User: The target is the helicase ATP-binding domain of ATP-dependent RNA helicase DHH1 from Cryptococcus neoformans var. neoformans serotype D.

Target sequence: IPMALTGRDILARAKNGTGKTASFIIPTLNRINTSLSHIQALILVPTRELALQTSQVCKTLGAHIPNLQVMITTGGTTLRDDILRLQQPVHILVGTPGRILDLGSKGIASLNKCGVFVMDEADKLLSEDFMPVIEQTLALCPQERQVMLFSATFPWTVKEFKDQHMVQPYEI

Starting minibinder: HHHHNHHDKEKAEKKLLKNLYKLRKEFYKETKEFKKQGGKGFEAYFKYFMNSVQSPQDEYEKALQ

Predicted complex (target, then binder):
């Protein structure tokens, strides 16, 4: 059925090794249409270091996609710098939860057409302190969006997020 | 305890990216074919795909030991 091909949610346990980055970036890249200027994918990670690594893999694997625009935003950039960058097209936004919600809730980053929502290291992202941040960010995205959740462990916060926000995910 | 030089890291990265780029092209092609067939078997393909991307990344990390 077409919906399985267009964005059924994914709940994946990360195995030993590090192939998981490509496992969410490749499907994400295949959902991008660079003729459209809006943010189409959001990749949430718990740290600045992981955001830098993830952004670089996106740029490298997407190098043959004409005009692909990948933006990183974390606590290490100023709000002014992010505003200036977002005056240009951004197709994939990679960053940490607090900064992304800040940009989205203030209308600086428009997430209303962001159909792909990725959480890497979700057991770290979905702490009690950050769960509300993640949920508010997800609420800025379209109701029909694909959620891809990658996690090494499945504590209660991850299971609760799955039950509340994911729709019949592939569980791997 | 050995220190990898810049050229060895670049060689391993190029091999990793070449393998991952092939998998990206295959994923795009296979997704189009599954769409034509109404999506039958896509779950099994996606599990295969996830396993397939892990091997090149593991080889890259092994080369940097």
């Amino acid at each position: 059925i077409p919906m399985a091909l267009t964005g059924r949610d994914i709940l994946a346990r990360a195995k030993n090794g590090t192939g998981k980055t490509a496992s969410f970036i490749i499907p994400t890249l295949n959902r991008i249409n660079t003729s459209l200027s809006h943010i189409q994918a959001l990749i949430l990670v718990p740290t600045r270091e992981l955001a830098l690594q993830t952004s670089q893999v996106c740029k490298t694997l997407g190098a043959h996609i004409p005009n692909l625009q990948v933006m990183i935003t974390t606590g290490g950039t100023t709000l002014r710098d992010d505003i200036l960058r977002l005056q240009q097209p951004v197709h994939i936004l990679v960053g940490t939860p607090g900064r992304i919600l800040d940009l989205g809730s203030k209308g600086i980053a428009s997430l209303n057409k962001c159909g792909v929502f990725v959480m890497d290291e979700a057991d770290k992202l979905l702490s009690e302190d950050f769960m509300p941040v993640i949920e508010q960010t997800l609420a800025l995205c379209p109701q029909e969006r694909q959620v891809m959740l990658f996690s090494a462990t499945f504590p209660w916060t991850v299971k609760e997020f799955k039950d509340q926000h994911m729709v019949q995910p592939y569980e791997i | 305890h050995h220190h990898h030089n810049h050229h060895d890291k670049e060689k391993a990265e190029k091999k990793l990216l070449k393998n991952l780029y092939k998998l990206r092209k295959e994923f795009y092609k296979e997704t189009k074919e599954f769409k034509k067939q109404g999506g039958k078997g896509f779950e099994a393909y996606f599990k295969y795909f996830m396993n397939s991307v892990q091997s090149p990344q593991d080889e890259y990390e092994k080369a940097l030991q």

Expert: The structures and binding outcomes discussed here all come from computational prediction, not measurement.

User: What does K35R/E43R/F46P do to the starting binder?

Expert: It is predicted to be deleterious, so the start remains the incumbent, the best design so far. Neither binder is placed reliably on the target. Proline may disrupt the binder's second helix, but its effect cannot be separated from those of the two arginines.

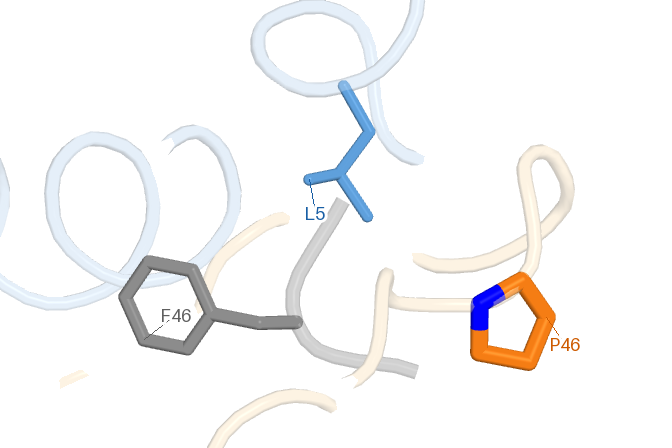
F46P near target L5, with the old binder laid onto the new pose, the old side chain gray, the new one orange and target residues blue. Throughout, dashed lines are the polar contacts of just the one model drawn; a bond that most other predictions lack is treated as absent in the text.

User: How about L17E/V53A/Q54F?

Expert: This design is also predicted to be deleterious. It puts a charge in place of a first-helix leucine, while the second helix has a valine shortened and a glutamine made aromatic. With no dependable placement, contacts cannot explain the loss.

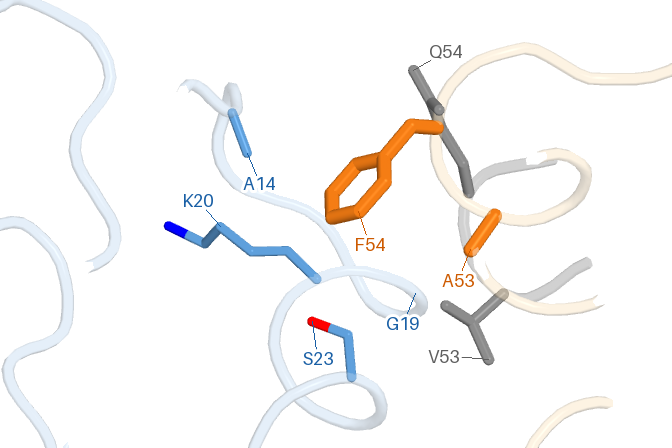
Q54F and V53A with target A14, G19, K20 and S23, the old binder laid onto the new pose.

User: And T31S alone?

Expert: The prediction is neutral, and the incumbent stays. Serine keeps the hydroxyl at this first-helix position and drops a methyl group, leaving the binding mode unresolved.

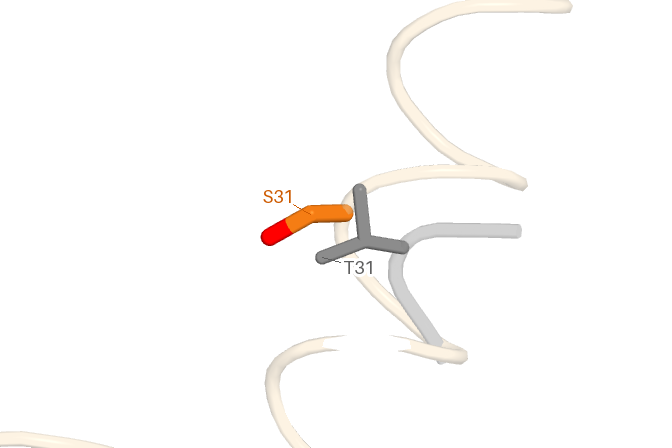
T31S, with no target residue near enough to be drawn.

User: What happens with F34V?

Expert: It too is predicted to be neutral and is not kept. Trading a first-helix ring for a small branched side chain leaves the binder's position uncertain, so this says little about the ring's role in a complex.

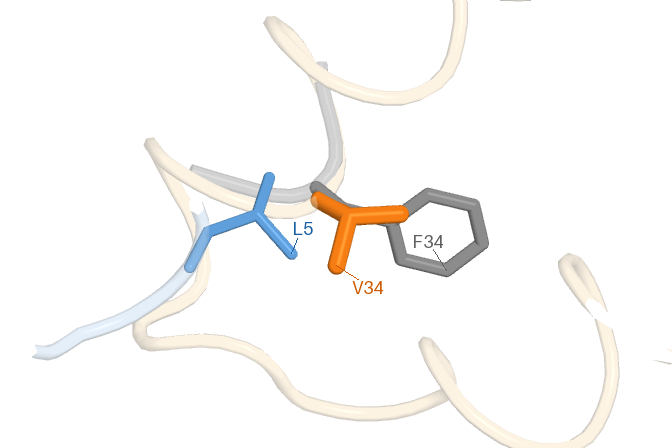
F34V near target L5, the old binder overlaid on the new pose.

User: How does Y21L/E43M/V53H fare?

Expert: The combination is predicted to be deleterious. The binder's first helix loses an aromatic ring, and its second loses a negative charge and gains a histidine. There are no trustworthy contacts to show which change matters.

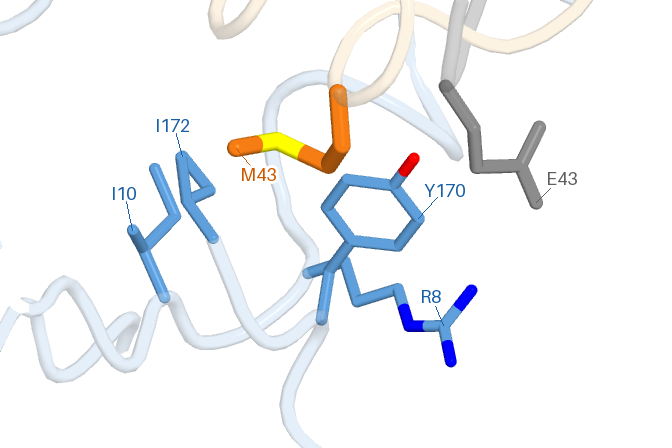
E43M with target R8, I10, Y170 and I172.

User: What about F27T/Y28N?

Expert: A deleterious effect is predicted. Neighboring aromatics on the binder's first helix become small and polar. That may remove surface suited to burial against the target, although neither design docks convincingly.

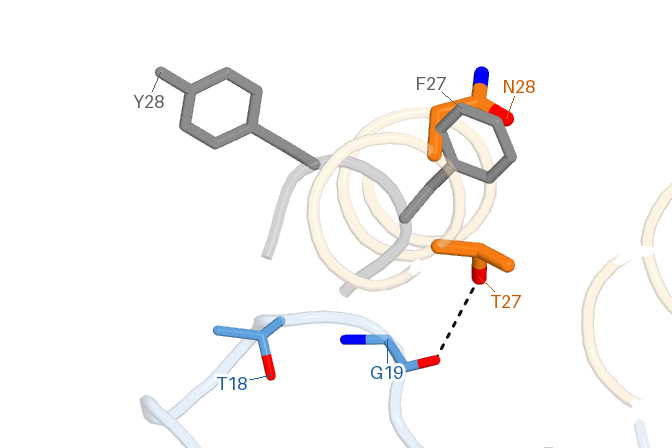
F27T and Y28N with target T18 and G19, the old binder laid onto the new pose.

User: And F27V/Q54V?

Expert: This pair is predicted to be deleterious as well, with the placement still unsettled. Both designs that replace binder F27 lose ground, which hints that the ring is useful, but each carries another mutation. Valine is also a modest helix former.

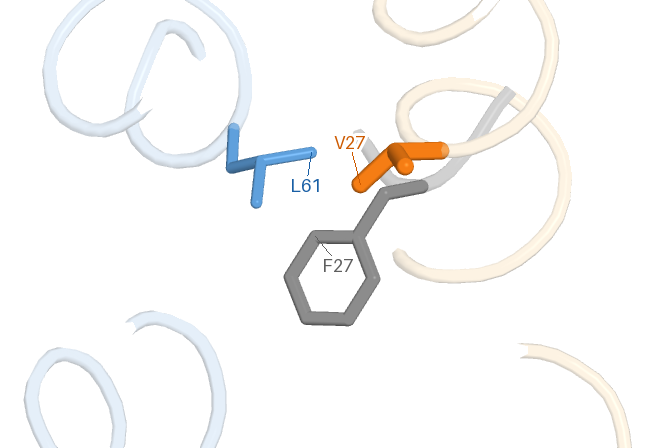
F27V near target L61, the old binder superposed on the new pose.

User: What does Y21D/E43L give?

Expert: It comes out neutral in the prediction, so the start stands. The first helix gains an acid and the second loses one, preserving net charge, and no reliable interface emerges.

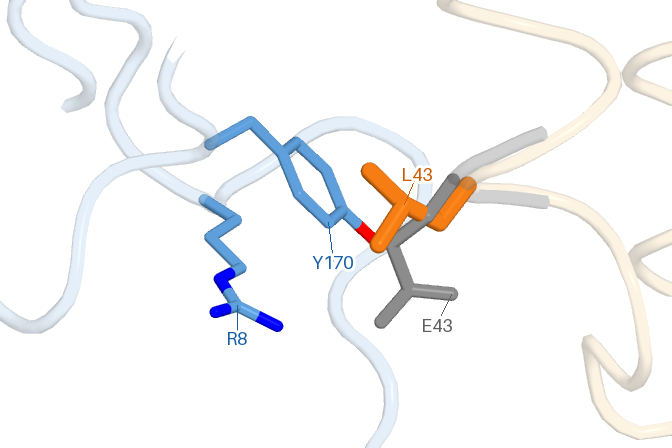
E43L beside target R8 and Y170.

User: How does R24Q/Y28F/K35I compare?

Expert: It is predicted to be deleterious. The binder's first helix loses two positive charges and a hydroxyl at once. Without a credible docking arrangement, the loss cannot be assigned to any one of them.

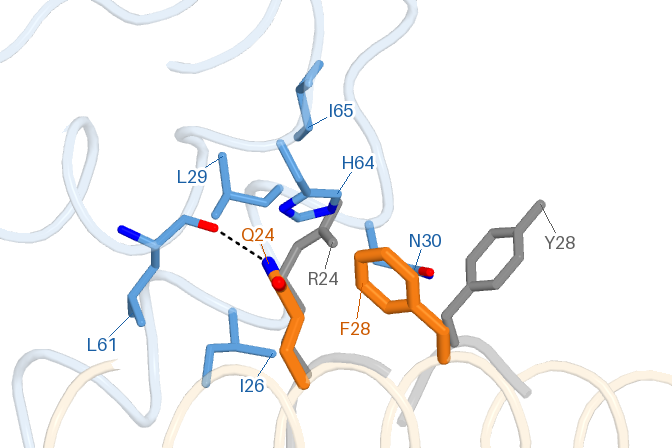
R24Q and Y28F with target I26, L29, N30, L61, H64 and I65.

User: What about R24K/K35Y/Q57F?

Expert: Again the predicted effect is deleterious. Binder position 24 keeps its charge but loses arginine's broad hydrogen-bonding group, and a polar residue on each helix turns aromatic. The modelled contacts are too uncertain to supply a reason.

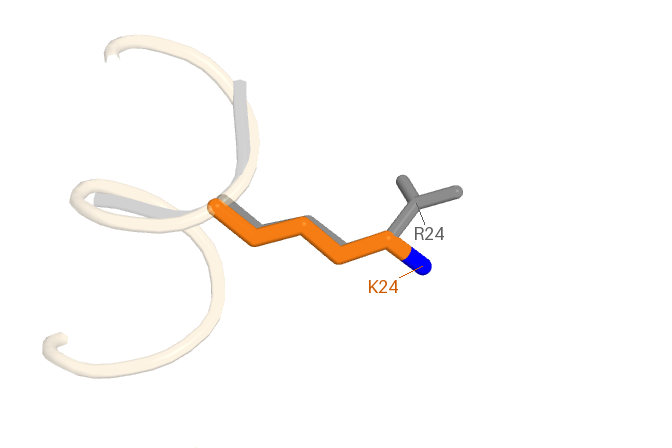
R24K, the old binder laid onto the new pose, with no target residue close enough to draw.

User: And Y28K/F46W/V53L?

Expert: This design is predicted to be deleterious, leaving the start as incumbent. A first-helix ring becomes a flexible cation and two second-helix hydrophobic residues grow, yet the binder still has no well-defined site.

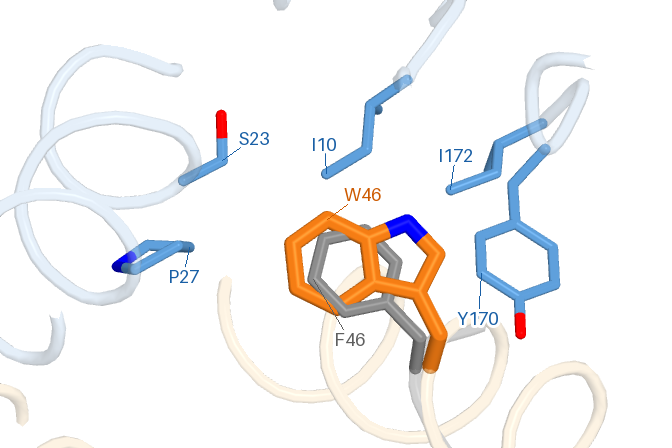
F46W among target I10, S23, P27, Y170 and I172.

User: What does Y28F do by itself?

Expert: It is predicted to be beneficial, and this design becomes the incumbent. The binder now has a well-defined position, with its F28 resting against target L29 and N30. Only a hydroxyl is removed, so a likely explanation is that this spot suits a ring but cannot accommodate tyrosine's polar tip. The loss with R24Q/Y28F/K35I therefore seems to come from one or both of the other mutations.

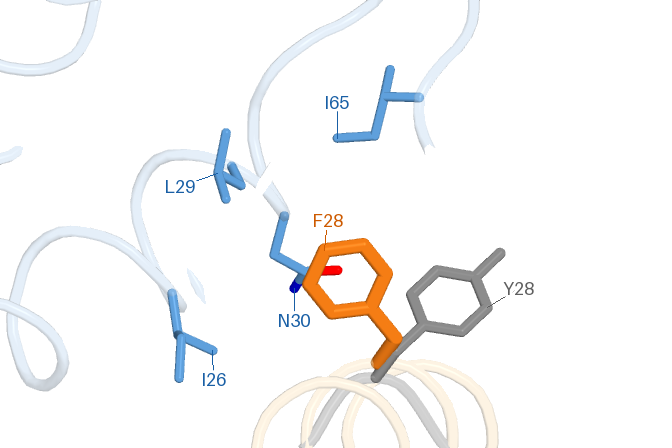
Y28F with target I26, L29, N30 and I65.

User: What is the effect of T31S on this new background?

Expert: It is predicted to be neutral and is not carried forward. Either side chain hydrogen-bonds to target N30, suggesting that threonine's methyl adds little.

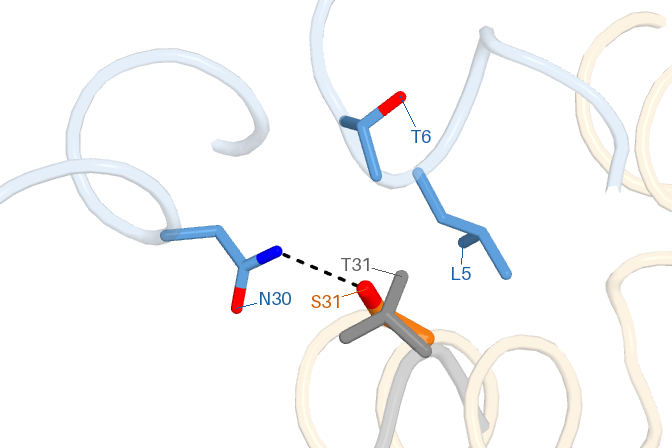
T31S with target L5, T6 and N30.

User: How about E43K/F49V?

Expert: The pair is predicted to be strongly deleterious. In the incumbent, binder E43 forms a salt bridge with target R8 and touches target Y170, while binder F49 covers target I26 and P27. The variant loses its defined placement. Lysine could repel the arginine and valine could leave a hydrophobic gap, but neither effect is isolated.

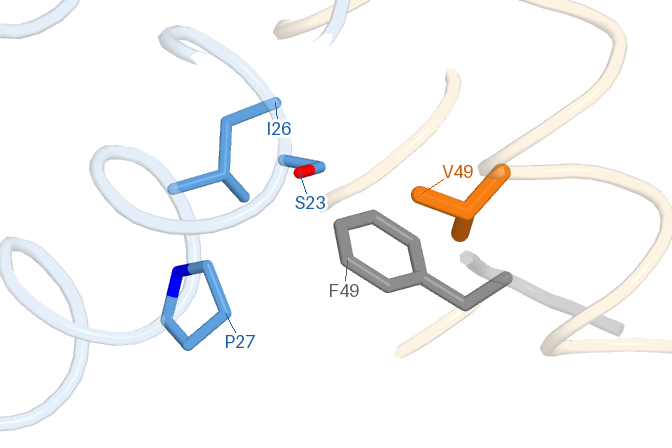
F49V with target S23, I26 and P27.

User: What happens with R24M/K35R?

Expert: This is predicted to be beneficial, and both mutations enter the incumbent. Binder R24 lies against target I26 and H64, hydrogen-bonding to that histidine and to the backbone of target L61. Methionine gives up those bonds for nonpolar contact with target I26 and L61. At binder position 35, lysine touches target P2, whereas arginine meets target T6 and hydrogen-bonds to target N30. Either change, or both, could account for the gain.

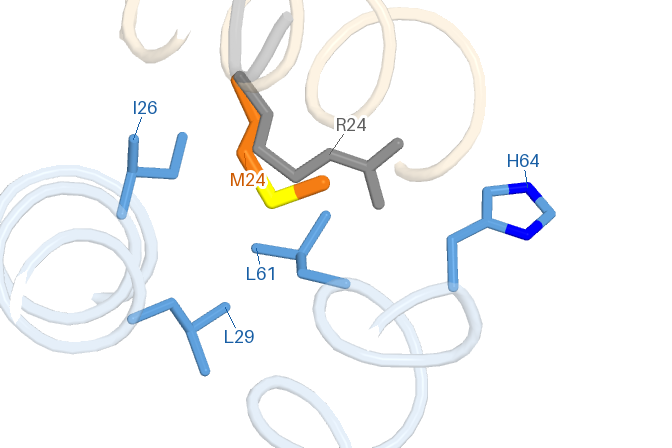
R24M with target I26, L29, L61 and H64.

User: And K14Q/F28Y/Q57F?

Expert: A strongly deleterious effect is predicted, and the binder no longer docks reliably. Its K14 has no lasting target contact to lose, but its F28 sits on target L29 and N30. Its Q57 lies against target G17 and G19 and hydrogen-bonds to the backbone of target T18 and G19, which a phenylalanine side chain cannot do. The restored tyrosine is a likely contributor, given the result for Y28F alone.

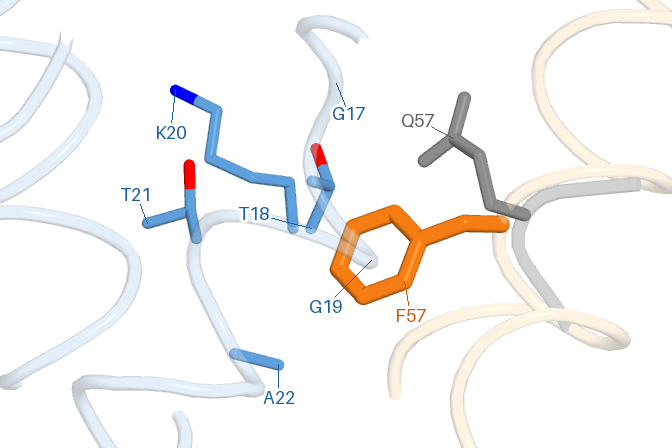
Q57F with target G17 through A22, the variant laid onto the earlier design's pose.

User: How does M24R/T31S/P56I fare?

Expert: It is predicted to be beneficial, and all three mutations are carried forward. Binder R24 regains the hydrogen bonds to target H64 and the L61 backbone that methionine lacks. Binder S31 only grazes target N30, losing threonine's hydrogen bond. Neither residue at binder position 56 has a steady target contact, though removing proline may regularize the second helix. Elsewhere, binder Y21, F49 and M50 gain contacts with target T60, S23 and A12, respectively. No single mutation can take the credit.

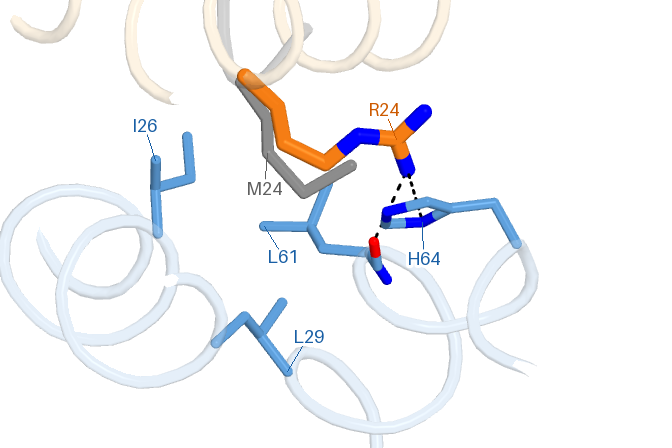
M24R with target I26, L29, L61 and H64.

User: What about F27L/K47Q?

Expert: This design is predicted to be strongly deleterious, and its placement becomes uncertain. In the incumbent, binder F27 spans target I26, P27 and N30, and binder K47 leans on target I172. Leucine may be too small to replace the ring, consistent with the earlier replacements there, although K47Q may also contribute.

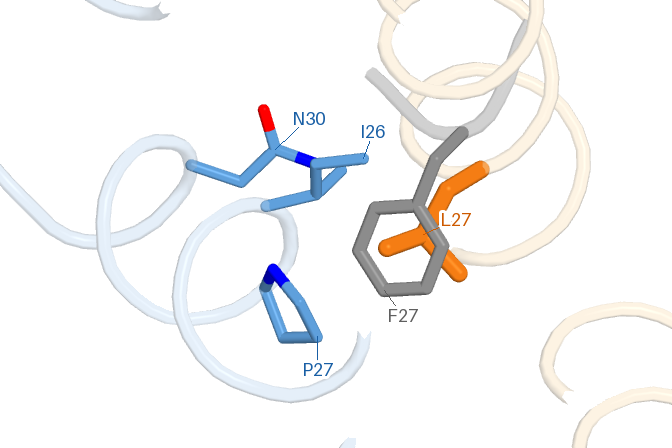
F27L with target I26, P27 and N30.

User: And R24M/F28D?

Expert: The prediction is strongly deleterious, with no dependable interface remaining. Methionine cannot make the hydrogen bonds of binder R24, and aspartate replaces a ring that contacts target L29, N30 and H64. Because methionine appears at position 24 in an earlier incumbent, the short, charged aspartate is the likelier cause.

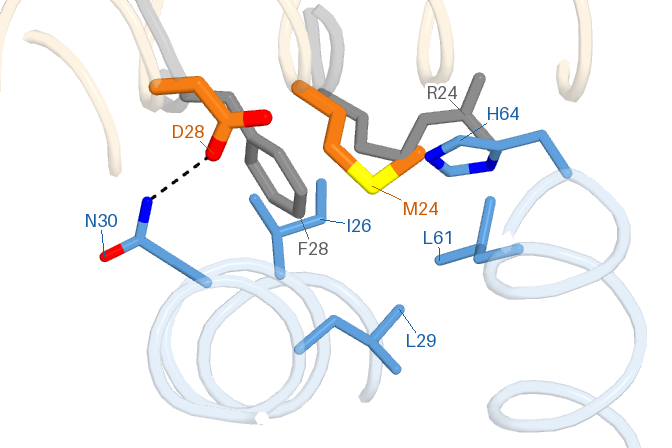
R24M and F28D with target I26, L29, N30, L61 and H64.

User: Which design is best overall?

Expert: It is the incumbent produced by M24R/T31S/P56I, which differs from the start by Y28F/T31S/K35R/P56I. It is predicted to be far better than the start, and its interface is modelled with confidence.

Final sequence: HHHHNHHDKEKAEKKLLKNLYKLRKEFFKESKEFRKQGGKGFEAYFKYFMNSVQSIQDEYEKALQ

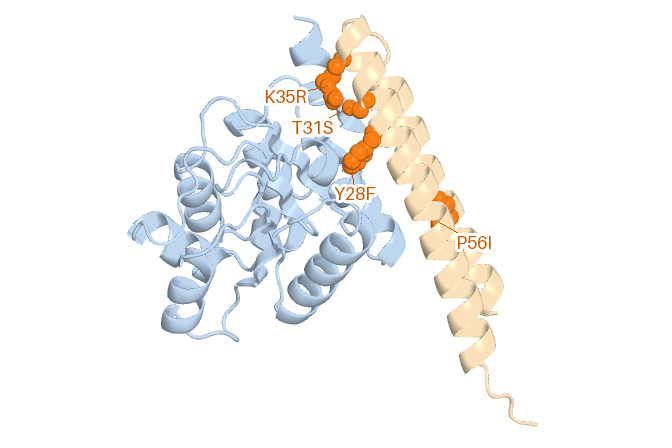
The whole final complex, with the target pale blue, the binder pale orange and side chains that differ from the start as orange spheres.

User: What does this target want from a binder?

Expert: The predictions favor aromatic packing around target I26, P27, L29 and N30, bordered by hydrogen bonds. The clearest preference is phenylalanine over tyrosine at binder position 28. Binder F27 and F49 also appear valuable, though that evidence comes from combined mutations. Binder F46 and M50 extend the nonpolar surface toward target I10, A12, F150 and I172, with further packing from binder L20, Y21, F42 and V53.

Around this core, the best model uses long polar side chains. Binder R24 bonds to target H64 and the L61 backbone, although methionine also seems tolerated there. Binder R35 rests on target M3 and T6, binder E43 and K47 touch target Y170 and I172, and binder Q54 and Q57 hydrogen-bond to target K20 and the G19 backbone. Serine or threonine can serve at binder position 31, and isoleucine at 56 may help indirectly.

The predictions disfavor designs with a polar or charged residue at binder position 28, smaller side chains at 27 or 49, a positive charge at 43, phenylalanine at 54 or 57, or proline at 46. Apart from tyrosine at 28, each of these cautions rests on mutations made together.